Biochemist: The target is a bacterial C-type lysozyme inhibitor domain-containing protein: MKFAFTAPLITLALLAGCATGPAVPTGMKAGQFVTFNCEGGKSFQARAAADGSTVRVRYDGGYELDNKGAGVYESDGWKLVTQGPGAAELIHNGKTIQKNCKAV

The starting design is a 77-residue minibinder: FNYLSAPVLKRITEIIVEGVRKGKWRKDIYKAASNFLRPKVKEMSKKAGIKASEKEIDNKVEPGMDVATQILEAVLQ

Predicted starting complex, target first:
């Protein structure tokens, strides 16, 4: 019991899922711009920081978005929402700009 | 036009290195680089006789932000 917390060593393997919480969103790679193809033939590019702290979105310019948790990145009126299996949404000033976006 | 001259590249490097040494957040370092680059892009557009919208300026700044990113990643290892 006393090393149950210190022995997350054994549980670290099964906790890998918890420890691997999305440092980068599904479909992104650290340090590399990945293209997302969206509904209506639209697209944007996104690059995750290696430490998981930000995502830079390239759509009519570049915007570095802070990780707000739960797959949401937001800054300066821009918001990128990632929701697991390849569905992402890009929002600007509360207005959806691109939706149903999938990493290529 | 190409605004990424040797002096501009030197200044980008200085901005990145200074930001890291001062412990600034990644976003704030990138913002400082962007604030330096935007006037340069605007100046070059004006010299070229191009009336660029803010959207066009934002797009033209991105190559410089790519360089800034490469420098920051190298500094942070």
């Amino acid at each position: 019991m006393k090393f149950a917390f210190t022995a997350p060593l054994i549980t670290l393997a099964l906790l890998a899922g918890c420890a691997t919480g999305p440092a980068v969103p599904t479909g992104m790679k650290a340090g590399q711009f990945v293209t997302f193809n969206c509904e209506g033939g639209k697209s944007f590019q996104a690059r995750a920081a290696a430490d998981g702290s930000t995502v830079r979105v390239r759509y009519d310019g570049g915007y570095e978005l802070d990780n707000k948790g739960a797959g949401v990145y937001e800054s300066d009126g821009w918001k990128l929402v990632t929701q697991g299996p390849g569905a992402a949404e890009l929002i600007h000033n509360g207005k959806t700009i691109q939706k149903n976006c999938k990493a290529v | 036009f190409n605004y990424l001259s040797a002096p501009v590249l030197k200044r980008i490097t200085e901005i990145i290195v200074e930001g890291v040494r001062k412990g600034k957040w990644r976003k704030d370092i990138y913002k400082a680089a962007s604030n330096f680059l935007r006037p340069k892009v605007k100046e070059m557009s004006k010299k070229a006789g191009i009336k660029a919208s803010e959207k066009e300026i934002d797009n033209k700044v991105e190559p410089g932000m790519d360089v800034a990113t490469q420098i920051l990643e190298a500094v942070l290892q």

How does it sit?

Structural biologist: Its second and third helices lie against the target's strands and loops. From helix 2, R26 and K27 pair with target D51 and D66, while Y30 rests on target E64. From helix 3, E62, M65, D66 and T69 meet the target arginines R47, R56 and R58, and K55 and N59 reach target D60. All structures and binding changes here are computed, not measured.

Biochemist: The first step is K27->H, at the lysine that forms a salt bridge with target D66. What happens?

Structural biologist: Predicted affinity is about the same, so the start remains our baseline, the design to beat. Histidine still lies against target D66 without the salt bridge, suggesting that this charge pair is dispensable.

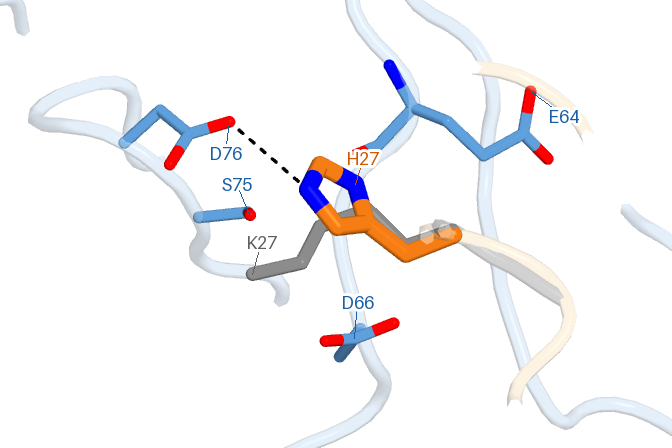
K27->H near target E64 and D66, with the old binder overlaid on the new pose, the old side chain gray, the new one orange and target residues blue. Dashes in these pictures mark polar contacts in a single prediction; some don't hold up in repeat predictions, and the text doesn't count them.

Biochemist: Binder E62 pairs with target R56 and R58, touches G61 and hydrogen-bonds to the G62 backbone. What about E62->H?

Structural biologist: That is expected to reduce affinity. The variant cannot be placed reliably, but a mostly neutral ring is probably a poor replacement for a carboxylate between arginines.

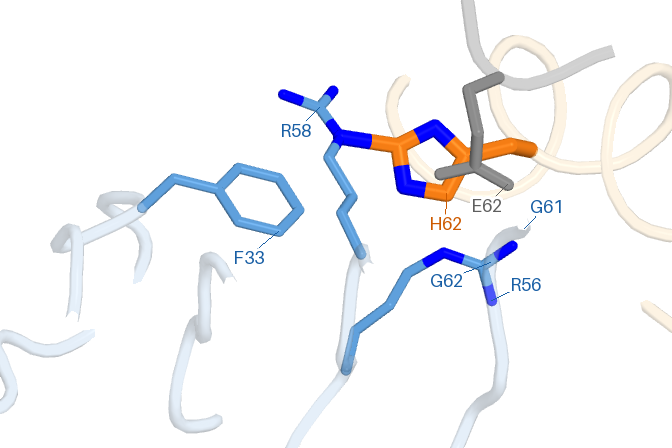
E62->H with target R56, R58 and G62.

Biochemist: And N59->H? The asparagine touches target D60 and hydrogen-bonds to the G61 backbone.

Structural biologist: By the model, binding is about as likely as before, and N59 stays. Histidine only grazes those residues, so the original contacts may contribute little.

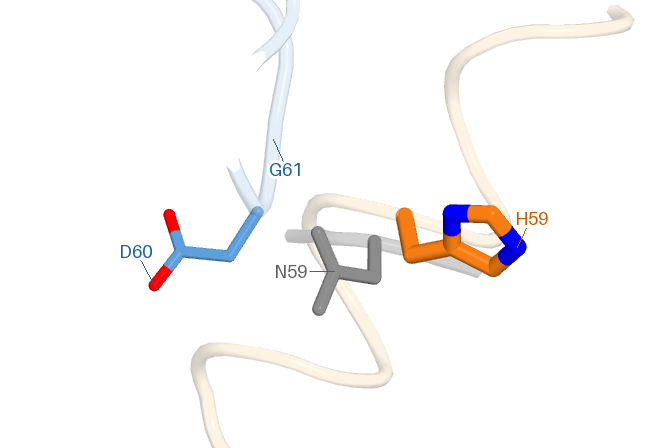
N59->H beside target D60 and G61.

Biochemist: What does E62->L do to the position between target R56 and R58?

Structural biologist: It makes binding less likely in the model. The new contacts are uncertain, though leucine can offer the arginines neither charge nor side-chain hydrogen bonds.

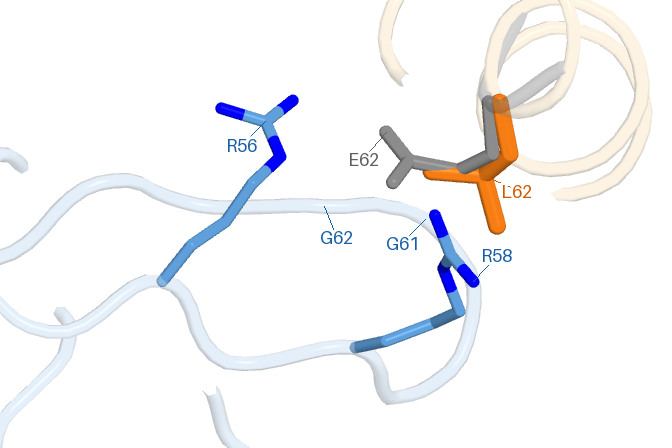
E62->L overlaid on the earlier pose, with target R56 and R58.

Biochemist: K27->E reverses the charge that pairs with target D66. How does it fare?

Structural biologist: Affinity is expected to fall, and no dependable pose emerges. Since histidine is tolerated, I infer that the trouble is putting an acid near target E64, D66 and D76, more than losing the lysine.

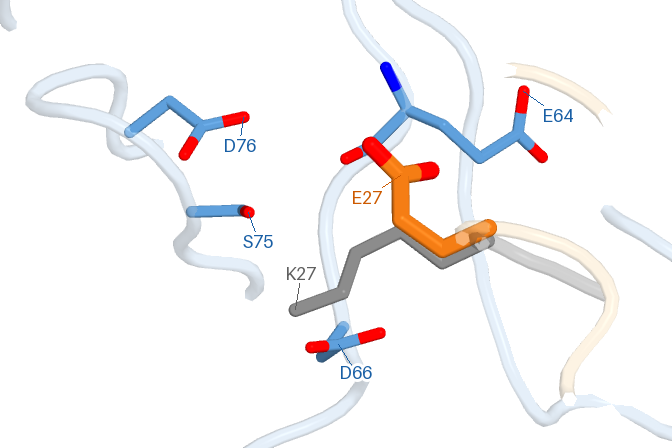
K27->E overlaid on the earlier pose, with target E64, D66 and D76.

Biochemist: The binder's own D66 forms a salt bridge with target R58. What follows from D66->G?

Structural biologist: The design is less likely to bind, by the model, and its placement is unclear. Glycine removes the charge and tends to loosen helices, so either effect could be responsible.

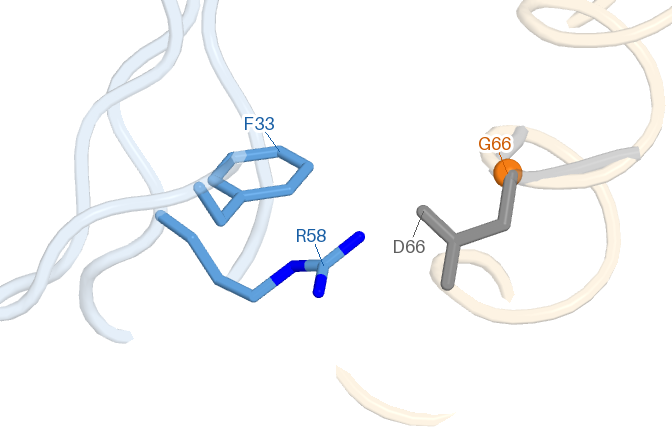
Binder D66->G overlaid on the earlier pose, with target F33 and R58.

Biochemist: S45, in binder helix 2, has no consistent contact with the target. What about S45->L?

Structural biologist: It is expected to enhance affinity and enters the baseline. Leucine makes no lasting contact either, so the interface doesn't explain the gain. Its greater helix propensity might steady the binder.

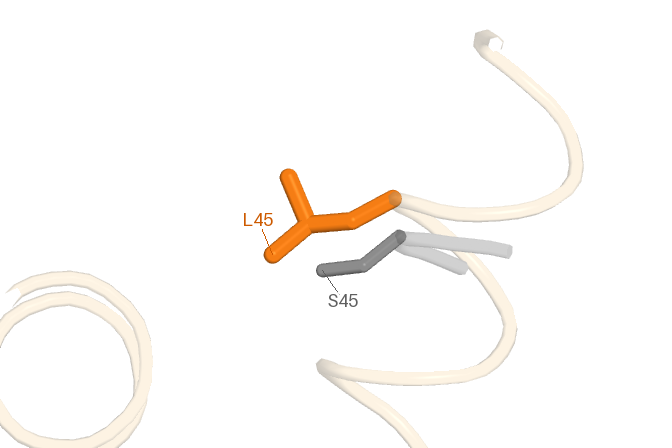
S45->L, with no target residue near enough to draw.

Biochemist: Y30->L changes the ring resting on target E64 to a smaller aliphatic group. What is predicted?

Structural biologist: A large reduction in affinity, so tyrosine stays. There is no trustworthy pose to inspect, but this version of the binder may rely on the ring's fit against the target strand.

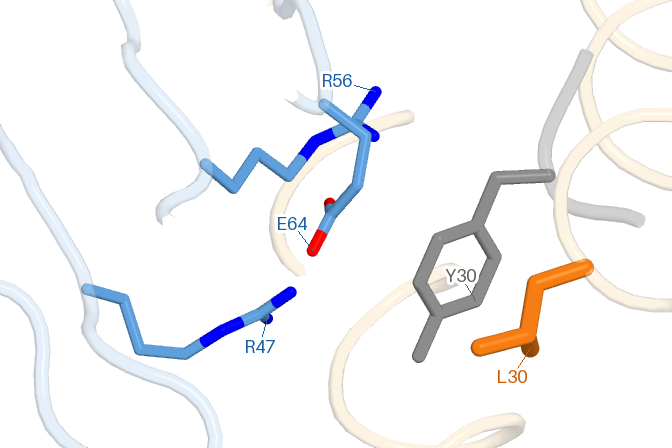
Y30->L overlaid on the earlier pose, with target R47, R56 and E64.

Biochemist: And Y30->W, which puts a larger ring at that contact with target E64?

Structural biologist: The model makes it far less likely to bind, with the geometry unresolved. Aromatic character alone seems insufficient. Tryptophan may be too bulky, or the tyrosine hydroxyl may matter in this setting.

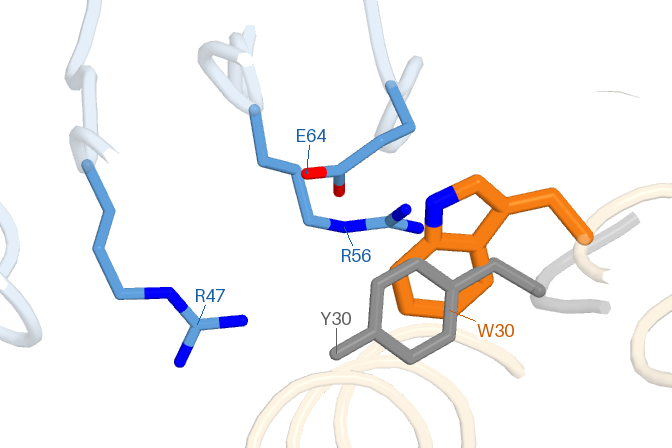
Y30->W with target R47, R56 and E64.

Biochemist: How about E62->Y, at the acid bridging target R56 and R58?

Structural biologist: Expected affinity drops sharply. The contacts can't be assigned, but a large neutral ring presumably loses the charge pairing and may crowd the neighboring target loop.

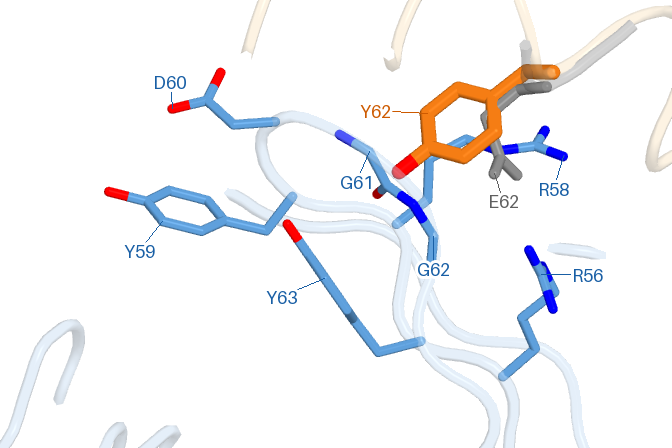
E62->Y overlaid on the earlier pose, with target R56, R58, G61 and G62.

Biochemist: S34 sits in binder helix 2 with no regular partner on the target. What does S34->Q do?

Structural biologist: This design is more likely to bind, by the model, and becomes the baseline, keeping L45. Glutamine hydrogen-bonds to target R56, probably because its longer side chain spans a gap that serine cannot.

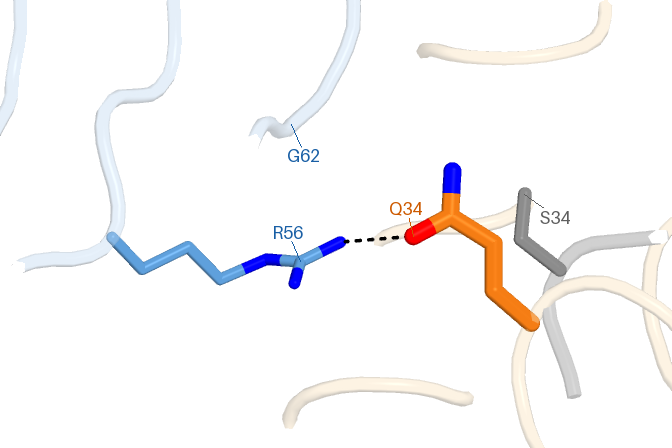
S34->Q with target R56 and G62.

Biochemist: With binder Q34 in place, what does Y30->L do at the contact with target E64?

Structural biologist: It is again expected to reduce affinity greatly, leaving no reliable pose. The added glutamine apparently cannot make up for the tyrosine.

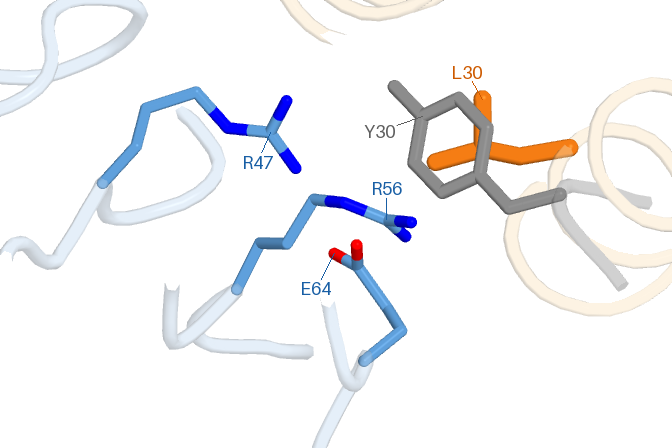
Y30->L overlaid on the earlier pose, near target R47, R56 and E64.

Biochemist: Q77->F alters the binder's C-terminal residue, which has no settled target contact. Does it matter?

Structural biologist: Predicted affinity declines, so Q77 is retained. Phenylalanine finds no stable partner either, and the contacts leave this result unexplained.

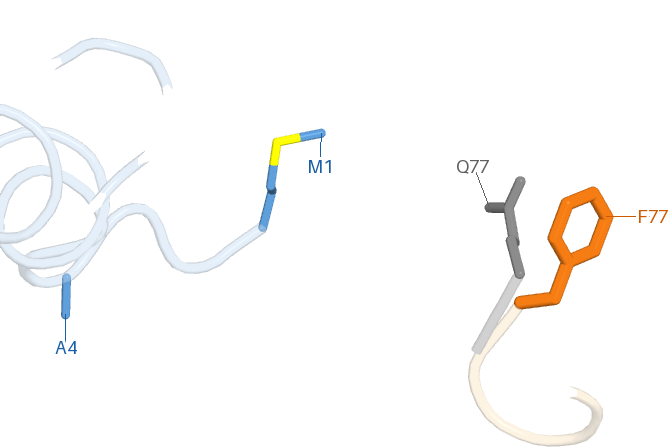
Q77->F with target M1 and A4.

Biochemist: W25, in the binder loop before helix 2, also lacks a persistent contact. What about W25->K?

Structural biologist: That substitution is expected to enhance affinity greatly, and it joins L45 and Q34 in the baseline. The lysine only brushes target D66, which seems too little for such a gain. Longer-range attraction to that acidic patch could contribute, as could removing a bulky ring from the loop.

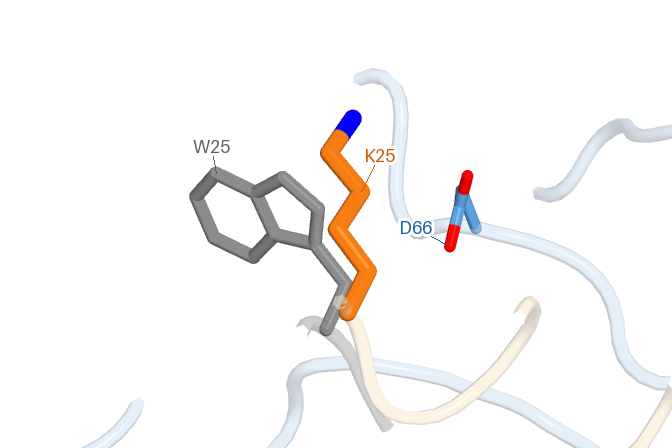
W25->K beside target D66.

Biochemist: D58, in binder helix 3, just skims target D60 and G61. How does D58->H compare?

Structural biologist: It is less likely to bind, by the model, and is set aside. Histidine does settle against target G61 and Y63 and hydrogen-bonds to the target G62 backbone. However, binder Q34 loses its own bond to that backbone, and binder E62 loses a backbone hydrogen bond with target R58. The new contacts may come at the expense of more useful ones.

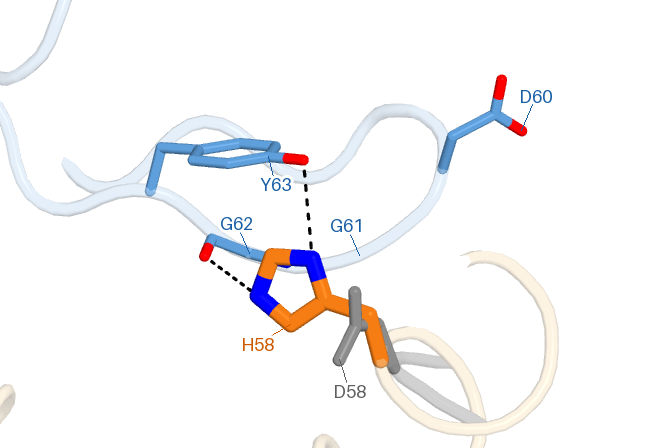
D58->H with target D60, G61, G62 and Y63.

Biochemist: The next step combines R26->T, N59->G, E62->D and M65->R. What do the old residues touch, and what happens?

Structural biologist: In the baseline, R26 meets target A49, D51, S53 and T54, and N59 meets target D60 and G61. E62 bridges target R56 and R58, while M65 lies against R56. Together the substitutions are expected to reduce affinity greatly, and none is kept. The pose is uncertain and the blame can't be divided. Aspartate may fall short of the arginines, R65 may repel them, glycine may weaken helix 3, and threonine lacks arginine's reach and charge.

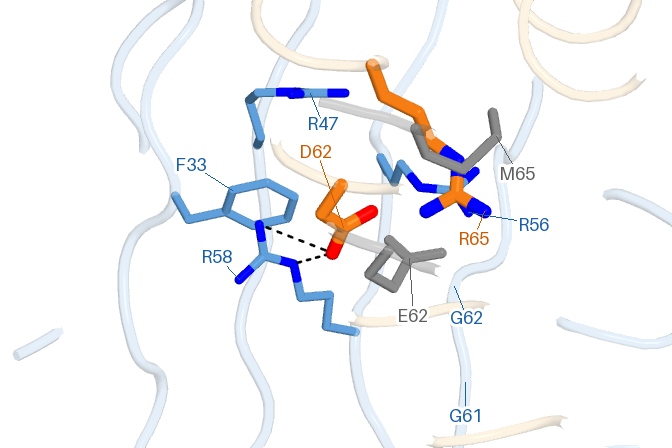
E62->D and M65->R with target R47, R56 and R58.

Biochemist: E62->Q keeps the shape of the residue pairing with target R56 and R58 but makes it neutral. What is the outcome?

Structural biologist: Binding becomes far less likely in the model. Even without a dependable structure, this is the clearest sign that the negative charge matters, since glutamine has similar length and can still hydrogen-bond.

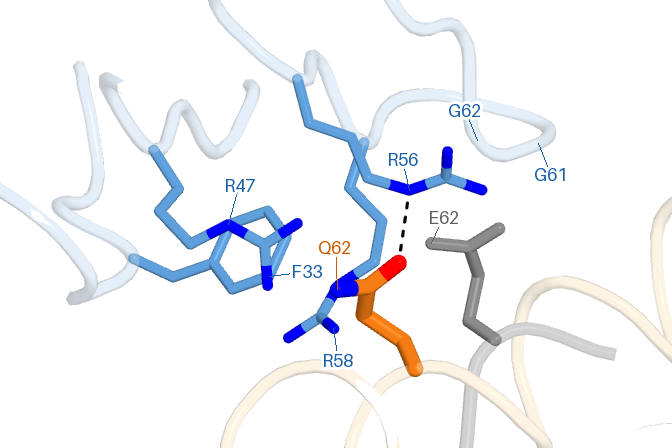
E62->Q with target R56, R58, G61 and G62.

Biochemist: And E62->I, at the same salt bridges?

Structural biologist: A steep loss of affinity is predicted, with no clear placement. That fits the apparent need for charge, and isoleucine's branching near the backbone may also suit the helix less well.

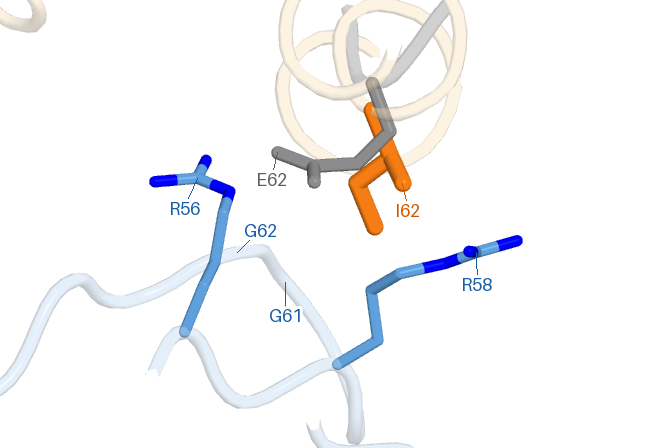
E62->I with target R56, R58, G61 and G62.

Biochemist: What about F1->S, N2->S, Y30->L and K60->I together? Y30 rests on target E64, while the N-terminal pair and K60 in helix 3 have no sustained target contact.

Structural biologist: The combination is expected to enhance affinity, and all four are carried forward. L30 lies against target E64, and the other three still make no lasting contact. Binder R26 rearranges, trading its bonds to target D51 and S53 for a salt bridge with E64 and a hydrogen bond to T54, though it nears the like charge of target R47. Binder E62 loses its backbone hydrogen bond with target R58.

No single substitution can take the credit. Leucine alone fares badly on earlier baselines, so its effect seems to depend on context, perhaps the accompanying changes, the shifted R26 or the presence of K25.

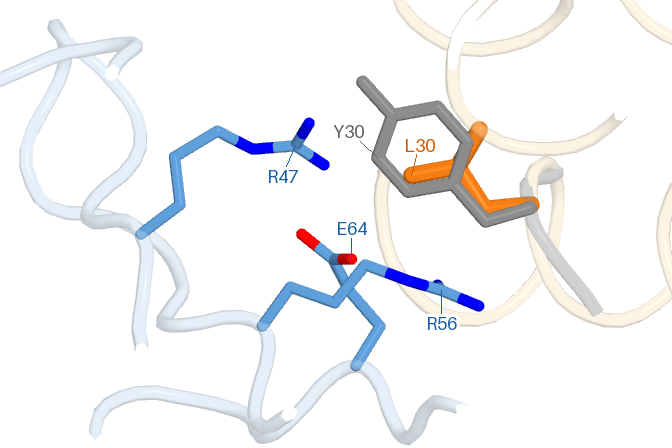
Y30->L with target R47, R56 and E64.

Biochemist: Which design ranks best overall?

Structural biologist: That one, which is far more likely to bind than the start, by the model, and has a confidently predicted interface. It carries F1->S, N2->S, W25->K, Y30->L, S34->Q, S45->L and K60->I.

Its sequence is: SSYLSAPVLKRITEIIVEGVRKGKKRKDILKAAQNFLRPKVKEMLKKAGIKASEKEIDNIVEPGMDVATQILEAVLQ

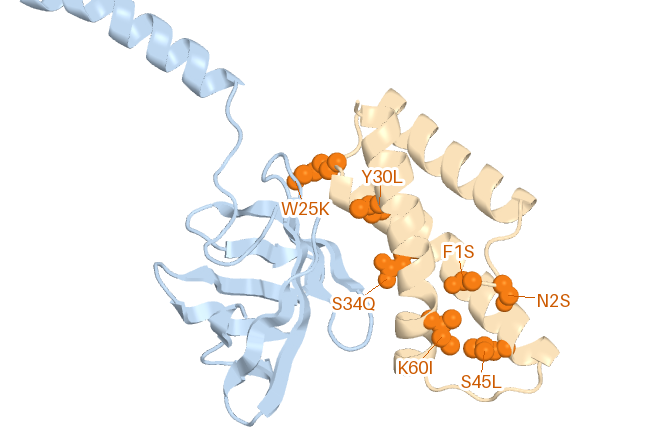
The whole final complex, with the target pale blue, the binder pale orange and side chains that differ from the start as orange spheres.

Biochemist: So what does this target want from a binder?

Structural biologist: The predictions favor matching its charged patches. Facing the target arginines, they favor acids on helix 3: glutamate at 62, where every replacement tried lowers predicted affinity, and aspartate at 66. Glutamine at binder position 34 adds hydrogen bonds to target R56 and the G62 backbone. Binder M65 and T69 lie against target R56 and R47, and binder K55 pairs with target D60, though none of these three is varied alone.

Facing target E64, D66 and D76, the favored design presents the basic residues K25, R26, K27 and K31, with the strongest evidence for lysine in place of tryptophan at 25. Binder position 30 covers target E64, with tyrosine preferred in single substitutions and leucine accepted only in the final combination. Away from the interface, leucine is favored over serine at 45.

The predictions disfavor a neutral residue at binder position 62, an acid at 27, glycine at 66, tryptophan at 30 and phenylalanine at 77. They also disfavor histidine at 58, which gains contacts of its own while its neighbors lose theirs.